The site on this target, a RelE/ParE family toxin of a type II toxin-antitoxin system from Sphingomonadaceae, poses a mixed chemical problem. Its helices expose nonpolar side chains among acidic and basic ones, so a binder must cover the greasy surface while accommodating charges of both signs.

Target sequence: MRRVVWSERARADYLAAIRYFADDDPDAAERVGRAIHRTGEQLGEFSTGHPGRIIGTYEKSVQRFPYIIAYTLADNGRTVAILRVIHTSRDWREDESPG

Starting nanobody (VHH) sequence: QVQLQESGGGLVQAGGSLTLSCAVSGLSGKPSGMGWFRQAPGKEREFVAAISLSSGSTYYTDSVKGRFTISRDNAKNTVFLQMNSLKPEDTAVYYCAASFLYFPEPSTSDPDYIYWGQGTQVTVSS

This is the structural model for those sequences.
């Protein structure tokens, strides 16, 4: 089982995803908050993401929400380092690389 | 709409006790964590205490450790702040706040809290 760590930028991305729903749909804010966290923590058991758009990174889709988690494996695969939480149709930019 | 309602504030003599409560409404689930912040006149709002509603972990700012206790009633999305041995320096408006960041440690950082109450005044006379 790998240790999962979230970068400062990934934490800010995660908060921004929650805030996107918070005013208009608080129950969706709760659900997206759980979904993002669960997706990232499950990478500690199984690194099920596919190779990312940036060499050396992996990406895992958050089910039921248009977000991906971008991450890398560190400490000889003992650590999942979550670098970004990215909205798949709104916020993705090629110049915003993980980590 | 999510609303956080603080209650239990008031005037108390130094050395006394108060219990604040905060109830969350307008949400069918529960927040991942809740916290208390306070703001004295002319000062920035500062962290007081927080609790994770998933893990039960708590954290306190140094000036209140041993005097204040945060606790929860999970059935009602309500948290409490028991304040003992109150000092004039504890005089402030106390705000309840809620977060959906599902980390096991509760956050001490103001920006991590999404929903905020209107505040309740606590005044400690010497």
């Amino acid at each position: 089982m790998r240790r999962v760590v979230w970068s400062e930028r990934a934490r800010a991305d995660y908060l921004a995803a929650i805030r996107y729903f918070a005013d208009d749909d608080p129950d969706a804010a709760e659900r997206v908050g759980r979904a993002i966290h669960r997706t990232g923590e499950q990478l500690g058991e199984f690194s099920t993401g596919h190779p990312g758009r940036i060499i050396g990174t992996y990406e895992k889709s958050v089910q039921r929400f248009p977000y991906i988690i971008a991450y890398t494996l560190a400490d000889n695969g003992r650590t999942v380092a979550i670098l970004r939480v990215i909205h798949t149709s709104r916020d993705w930019r090629e110049d915003e690389s993980p980590g | 709409q999510v609303q956080l309602q603080e209650s239990g504030g008031g005037l108390v003599q130094a050395g006394g006790s108060l219990t604040l409560s905060c109830a969350v409404s307008g949400l069918s689930g529960k927040p991942s964590g809740m916290g208390w912040f306070r703001q004295a006149p002319g000062k920035e709002r500062e962290f007081v205490a927080a609790i994770s509603l998933s893990s039960g972990s708590t954290y306190y700012t140094d000036s209140v450790k041993g005097r204040f206790t945060i606790s929860r009633d999970n059935a009602k999305n309500t948290v409490f702040l028991q304040m003992n041995s109150l000092k004039p320096e504890d005089t402030a408006v106390y705000y309840c706040a809620a977060s959906f960041l599902y980390f096991p440690e509760p956050s001490t950082s103001d920006p991590d809290y999404i929903y905020w109450g209107q505040g309740t005044q606590v005044t400690v006379s010497s």

All structures here, and every gain, loss or neutral result, are computed rather than measured. Residues are numbered sequentially along each chain, not by an antibody scheme.

In the starting design, the binder's CDR3 loop supplies most of the interface. Its residues 100 to 103 lie against target side chains including Tyr14, Ile18 and His37, while residues 111 to 115 reach target Arg11, Arg19 and Ala22. In CDR1, binder Leu27 and Ser28 meet target Pro26 and Asp27. Each round mutates the template, meaning the best design so far.

Round 1 introduces Ser28Gly/Tyr102Pro/Asp112Thr, and the predicted effect is strongly negative. The variant cannot be placed reliably on the target. In the template, Ser28 hydrogen-bonds to target Asp27, the Tyr102 backbone bonds to target Tyr14 and His37, and Asp112 forms a salt bridge with target Arg11. Removing a hydroxyl, a backbone NH and a negative charge could disturb all three sites. The starting design remains the template.

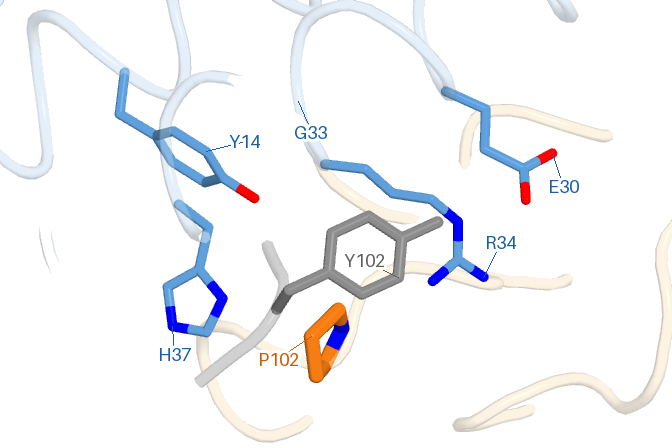
Tyr102Pro, with the old side chain in gray, the new one in orange, and target residues including Tyr14, Arg34 and His37 in blue. Only one of the repeated predictions is pictured each time, with dashes for its possible hydrogen bonds; the text goes by what most predictions agree on, which may be fewer bonds.

Round 2 tests Lys30Ser/Pro31Phe/Ser109Arg, with a positive predicted effect. In CDR1, Lys30 only grazes target Glu30 and Arg34, whereas Ser30 makes a backbone hydrogen bond to that glutamate. Position 31 has no lasting contact before or after. In CDR3, Arg109 adds a salt bridge to target Glu8, although it sits near the like charge of target Arg11. The new polar contacts may outweigh the loss of binder Phe103's packing against target His37. This variant becomes the template.

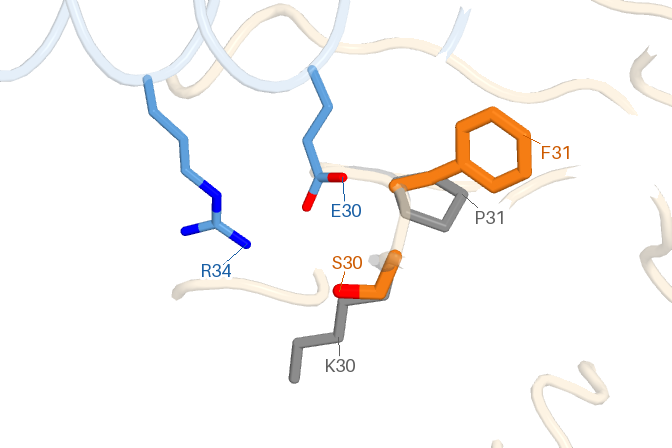
Lys30Ser and Pro31Phe beside target Glu30 and Arg34.

For Phe100Leu/Leu101Phe/Phe103Tyr in round 3, the predicted effect is negative. Binder Leu100 still meets target Ile18, Ala29 and Glu30, and Phe101 extends its packing to target Arg11. Binder Tyr103 hydrogen-bonds to that arginine but leaves target Trp6 and Tyr14, and binder Ser30 loses its backbone bond. Trading aromatic packing for a polar contact may be costly here, and the template stands.

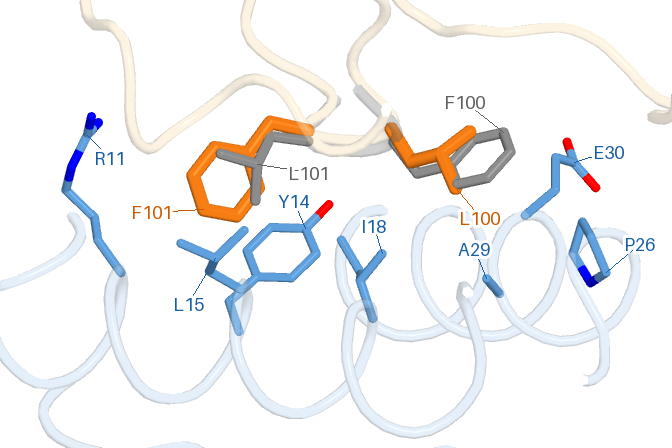
Phe100Leu and Leu101Phe among target residues including Tyr14, Leu15 and Ile18.

Round 4 makes Gly29Pro/Tyr102Asp/Phe103Arg, and the predicted effect is strongly negative. No dependable complex emerges, and the mutations are dropped. Charged side chains replace two packed binder rings, and an arginine at 103 would probably face repulsion from target Arg11.

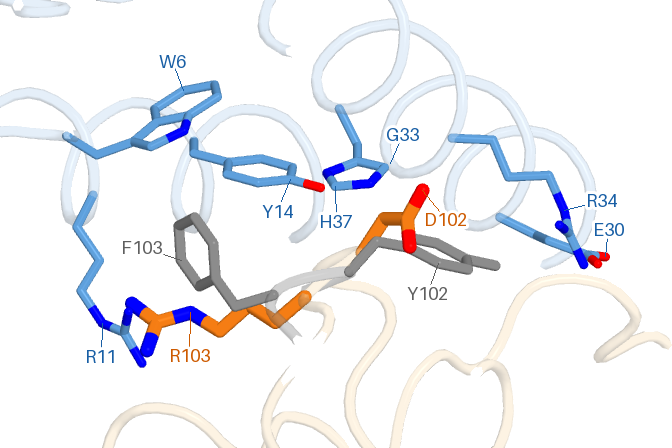
Tyr102Asp and Phe103Arg laid onto the template's pose, with target Trp6, Arg11, Tyr14 and His37.

In round 5, Ser28Thr/Phe100Leu/Arg109Tyr has an essentially neutral predicted effect. Binder Thr28 preserves the hydroxyl and the hydrogen bonds to target Asp27, and Leu100 keeps the phenylalanine's partners. Tyr109 gives up the salt bridge to target Glu8, and binder Ile114 leaves target Leu15. In possible compensation, binder Ser30 bonds to target Arg34 and Phe103 regains target His37. The template is unchanged.

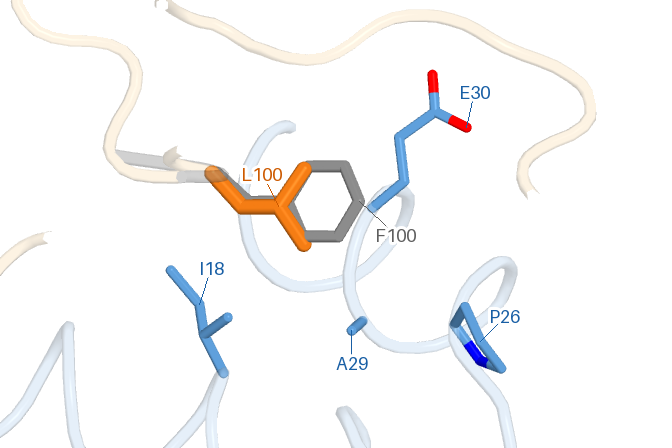
Phe100Leu with target Ile18, Pro26, Ala29 and Glu30.

Round 6 applies Leu27Pro/Tyr102Phe/Phe103Ser, for a negative predicted effect. Binder Phe102 retains the ring's packing but loses hydrogen bonds to target Arg34 and His37, while the small Ser103 no longer reaches target Trp6, Arg11 or Tyr14. In CDR1, Pro27 only brushes target Pro26, and Ser28 releases target Asp27. A new bond from binder Gln1 to the backbone of target Asp23 apparently cannot offset losses in both loops, and the variant is set aside.

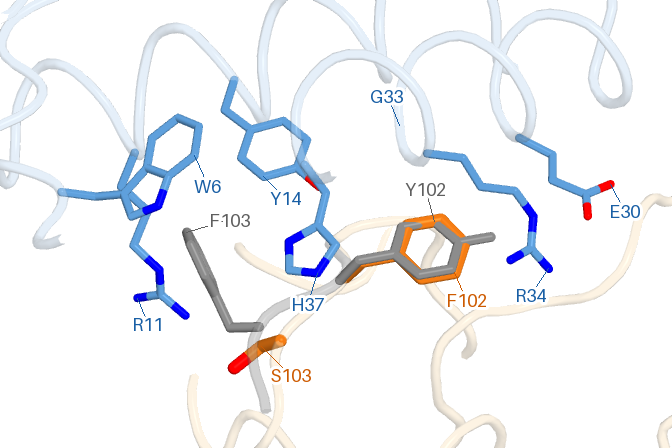
Tyr102Phe and Phe103Ser with target residues including Trp6, Tyr14, Arg34 and His37.

With Gly29His/Phe100Leu/Arg109Lys in round 7, the predicted effect is negative. Binder His29 rests against target Glu30, and Leu100 keeps the same partners. However, Ser28 loses its backbone bond to target Asp27, Leu101 leaves target Ile18, and Lys109 scarcely reaches target Glu8. Replacing the flexible glycine may strain CDR1, though that mutation is not tested alone. The template is retained.

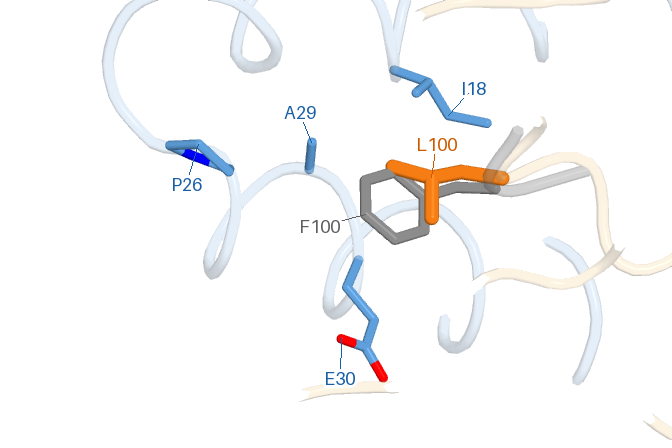
Phe100Leu shown against target Ile18, Pro26, Ala29 and Glu30.

Round 8 introduces Phe100Leu/Leu101Ala/Asp110Glu, and the predicted effect is positive. Binder Leu100 holds target Ile18, Ala29 and Glu30, while Ala101 keeps target Tyr14 but gives up Leu15 and Ile18. Position 110 stays out of steady contact. The backbone bonds from binder Ser30 to target Glu30 and from binder Tyr102 to target His37 disappear, as does Phe103's contact with target Trp6. The contacts do not explain the gain, although smaller side chains might let the loop settle with less strain. All three mutations enter the template.

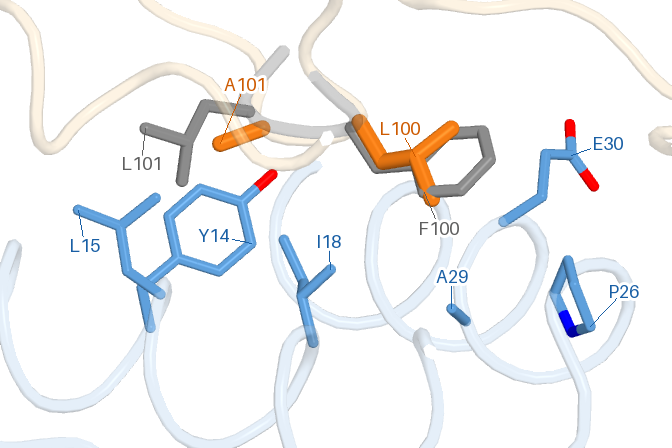
Phe100Leu and Leu101Ala with target residues including Tyr14, Leu15, Ile18 and Ala29.

Ser28Tyr/Asp112Arg/Ile114Arg, in round 9, has a strongly negative predicted effect. The variant's position on the target is uncertain, and it is discarded. In the template, Asp112 pairs with target Arg11 and Ile114 lies against target Ile18 and Arg19, so both new arginines would probably meet like charges. A tyrosine at 28 may also be too long to reproduce serine's bond to target Asp27.

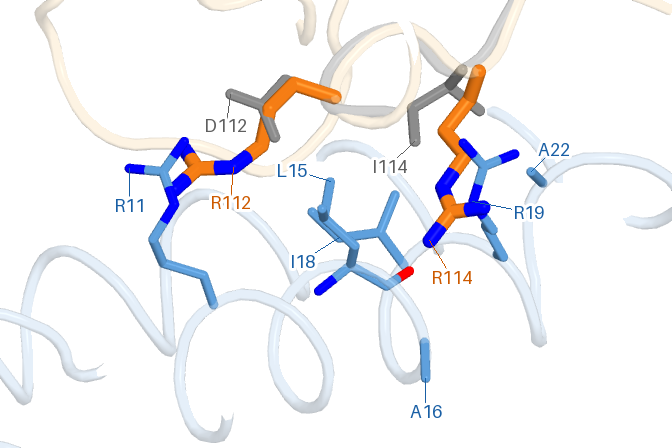
Ile114Arg and Asp112Arg laid onto the template's pose, with target Arg11, Leu15, Ile18 and Arg19.

Round 10 tests Ser28Val/Leu100Ile/Asp112Glu, and the predicted effect is strongly negative. Binder Val28 keeps the backbone bond to target Asp27 but has no hydroxyl for the side-chain bond. Ile100 meets the same partners as leucine, Glu112 maintains the salt bridge and adds contact with target Leu15, and Tyr102 leaves target Gly33. A nonpolar valine beside a carboxylate may be unfavorable, but these modest shifts do not fully explain so large a decline. The template stays.

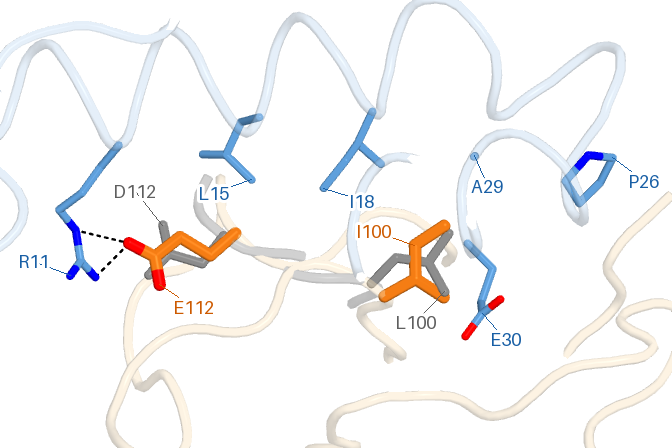
Leu100Ile and Asp112Glu with target residues including Arg11, Leu15, Ile18 and Glu30.

For round 11, Ser30Leu/Leu100Gln/Asp112Pro, the predicted effect is strongly negative. No trustworthy binding geometry is found, and nothing is carried forward. Binder Gln100 would bring a polar amide to target Ile18 and Ala29, and Pro112 cannot form the salt bridge to target Arg11. Either seems a likelier cause than replacing binder Ser30, which has only marginal contact in the template.

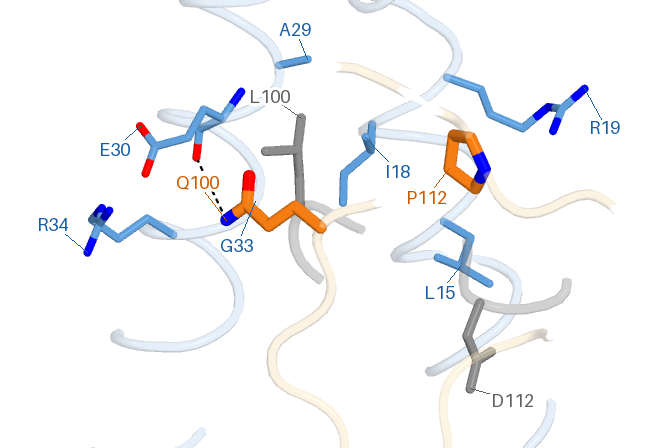
Leu100Gln and Asp112Pro with target residues including Leu15, Ile18, Arg19 and Ala29.

Round 12 makes Ser54Ile/Tyr102Arg/Pro111Glu, with a roughly neutral predicted effect. Position 54, in CDR2, makes no persistent contact in either form. Binder Arg102 keeps the backbone bond to target Tyr14, adds one to His37, and lies along target Arg34 and His37, though no longer Gly33. Binder Glu111 preserves proline's backbone bond to target Arg19. Reliance on the main chain may explain why both positions accept these replacements. The template does not change.

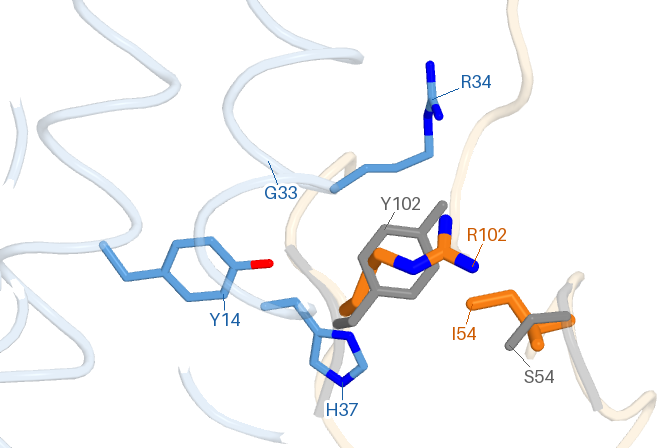
Tyr102Arg and Ser54Ile, with target Tyr14, Gly33, Arg34 and His37.

In round 13, the predicted effect of Ser30Pro/Ile114Val/Tyr115Leu is strongly negative. The complex is too uncertain to interpret, and the template is kept. Valine shortens the binder side chain that covers target Ile18 and Arg19, and Leu115 lacks the hydroxyl with which tyrosine bonds to the backbone of target Ala22. Those losses could loosen the end of CDR3, while proline may distort CDR1.

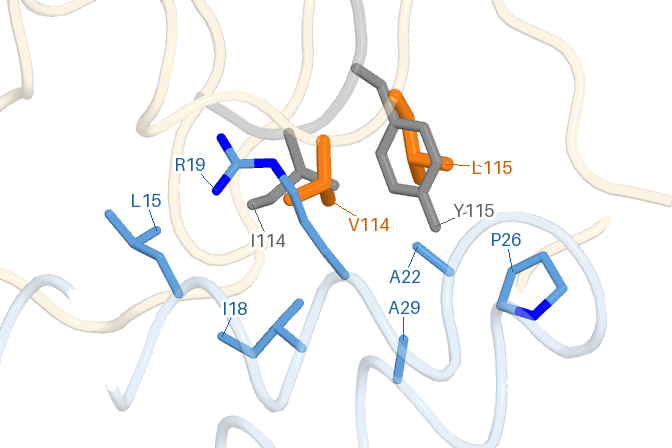
Ile114Val and Tyr115Leu near target residues including Ile18, Arg19 and Ala22.

Round 14 applies Tyr102Arg/Phe103Arg/Pro111Lys, and the predicted effect is strongly negative. The variant finds no well-defined placement and is not adopted. Because Arg102 is tolerated in round 12, suspicion falls on the other mutations or on the combined positive charge near the target's arginines. Binder Arg103, in particular, replaces a ring that rests on target Arg11 and Tyr14.

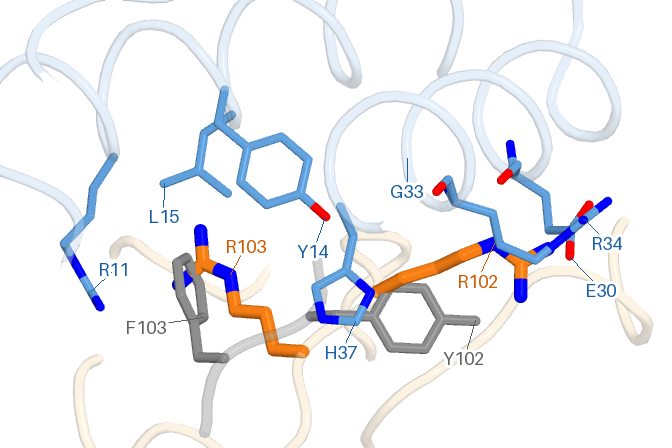
Tyr102Arg and Phe103Arg laid onto the template's pose, with target Arg11, Tyr14, Arg34 and His37.

With Ser30Lys/Leu100Phe/Ala101Leu in round 15, the predicted effect is negative. All three restore starting residues. Binder positions 30 and 100 keep their partners, while Leu101 recovers target Leu15 and Ile18. Binder Tyr102, Phe103 and Ile114 also regain interactions with target His37, Trp6 and Leu15, respectively. The added contacts do not account for the decline, which agrees with round 8 in suggesting a cost to bulk at binder positions 100 and 101. The template stands.

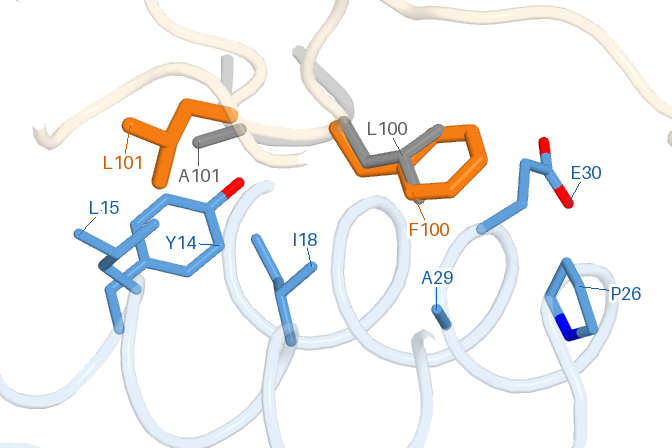
Leu100Phe and Ala101Leu with target residues including Tyr14, Leu15, Ile18 and Glu30.

Round 16 introduces Leu100Phe/Tyr102Arg/Phe103Ser, with a strongly negative predicted effect. The binder's orientation cannot be established, and the mutations are dropped. Phe100 and Arg102 each occur in other designs that do seat on the target, as does Ser103. The combination may therefore be responsible, since it removes both neighboring rings at 102 and 103.

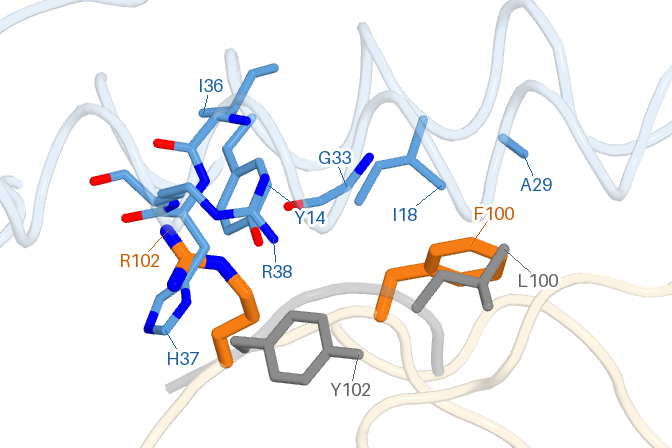
Leu100Phe and Tyr102Arg laid onto the template's pose, with target Tyr14, Ile18, Ala29 and His37.

The best design overall is the round 8 variant, which carries Lys30Ser/Pro31Phe/Phe100Leu/Leu101Ala/Ser109Arg/Asp110Glu. Relative to the start, the combined predicted effect is strongly positive, and the interface is modelled with confidence.

Final sequence: QVQLQESGGGLVQAGGSLTLSCAVSGLSGSFSGMGWFRQAPGKEREFVAAISLSSGSTYYTDSVKGRFTISRDNAKNTVFLQMNSLKPEDTAVYYCAASLAYFPEPSTREPDYIYWGQGTQVTVSS

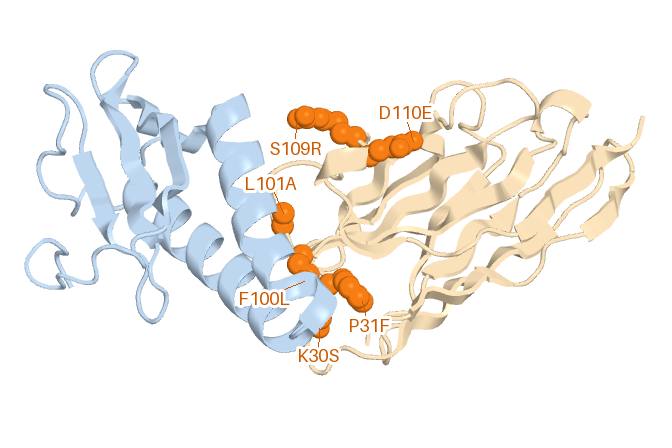
The whole final complex, with the target in pale blue, the binder in pale orange, and side chains that differ from the start as orange spheres.

The predictions favor a binder whose CDR3 combines compact nonpolar packing with well-placed polar groups, although the grouped mutations leave each residue's share an inference. The preferred core has leucine at 100 against target Ile18, Ala29 and Glu30, a small alanine at 101 against target Tyr14, and phenylalanine at 103 against target Arg11 and Tyr14. Position 102 supplies a backbone bond to target Tyr14 and a side chain large enough to lie along target Arg34 and His37, either tyrosine or, in one setting, arginine.

Around that core, the predictions favor aspartate at 112 opposite target Arg11, backbone bonds from 111 and 113 to target Arg19, isoleucine at 114 over target Ile18, and tyrosine at 115 reaching target Ala22. In CDR1, they favor a small hydroxyl side chain at 28 for target Asp27. Arginine at 109 can pair with target Glu8 but appears replaceable. Every variant that replaces binder Phe103 or Asp112 has a negative predicted effect, even when the replacement is conservative. The predictions also disfavor positive charge at 103, 112 or 114, beside the target's arginines, and extra bulk across 100 and 101, even where it adds contacts.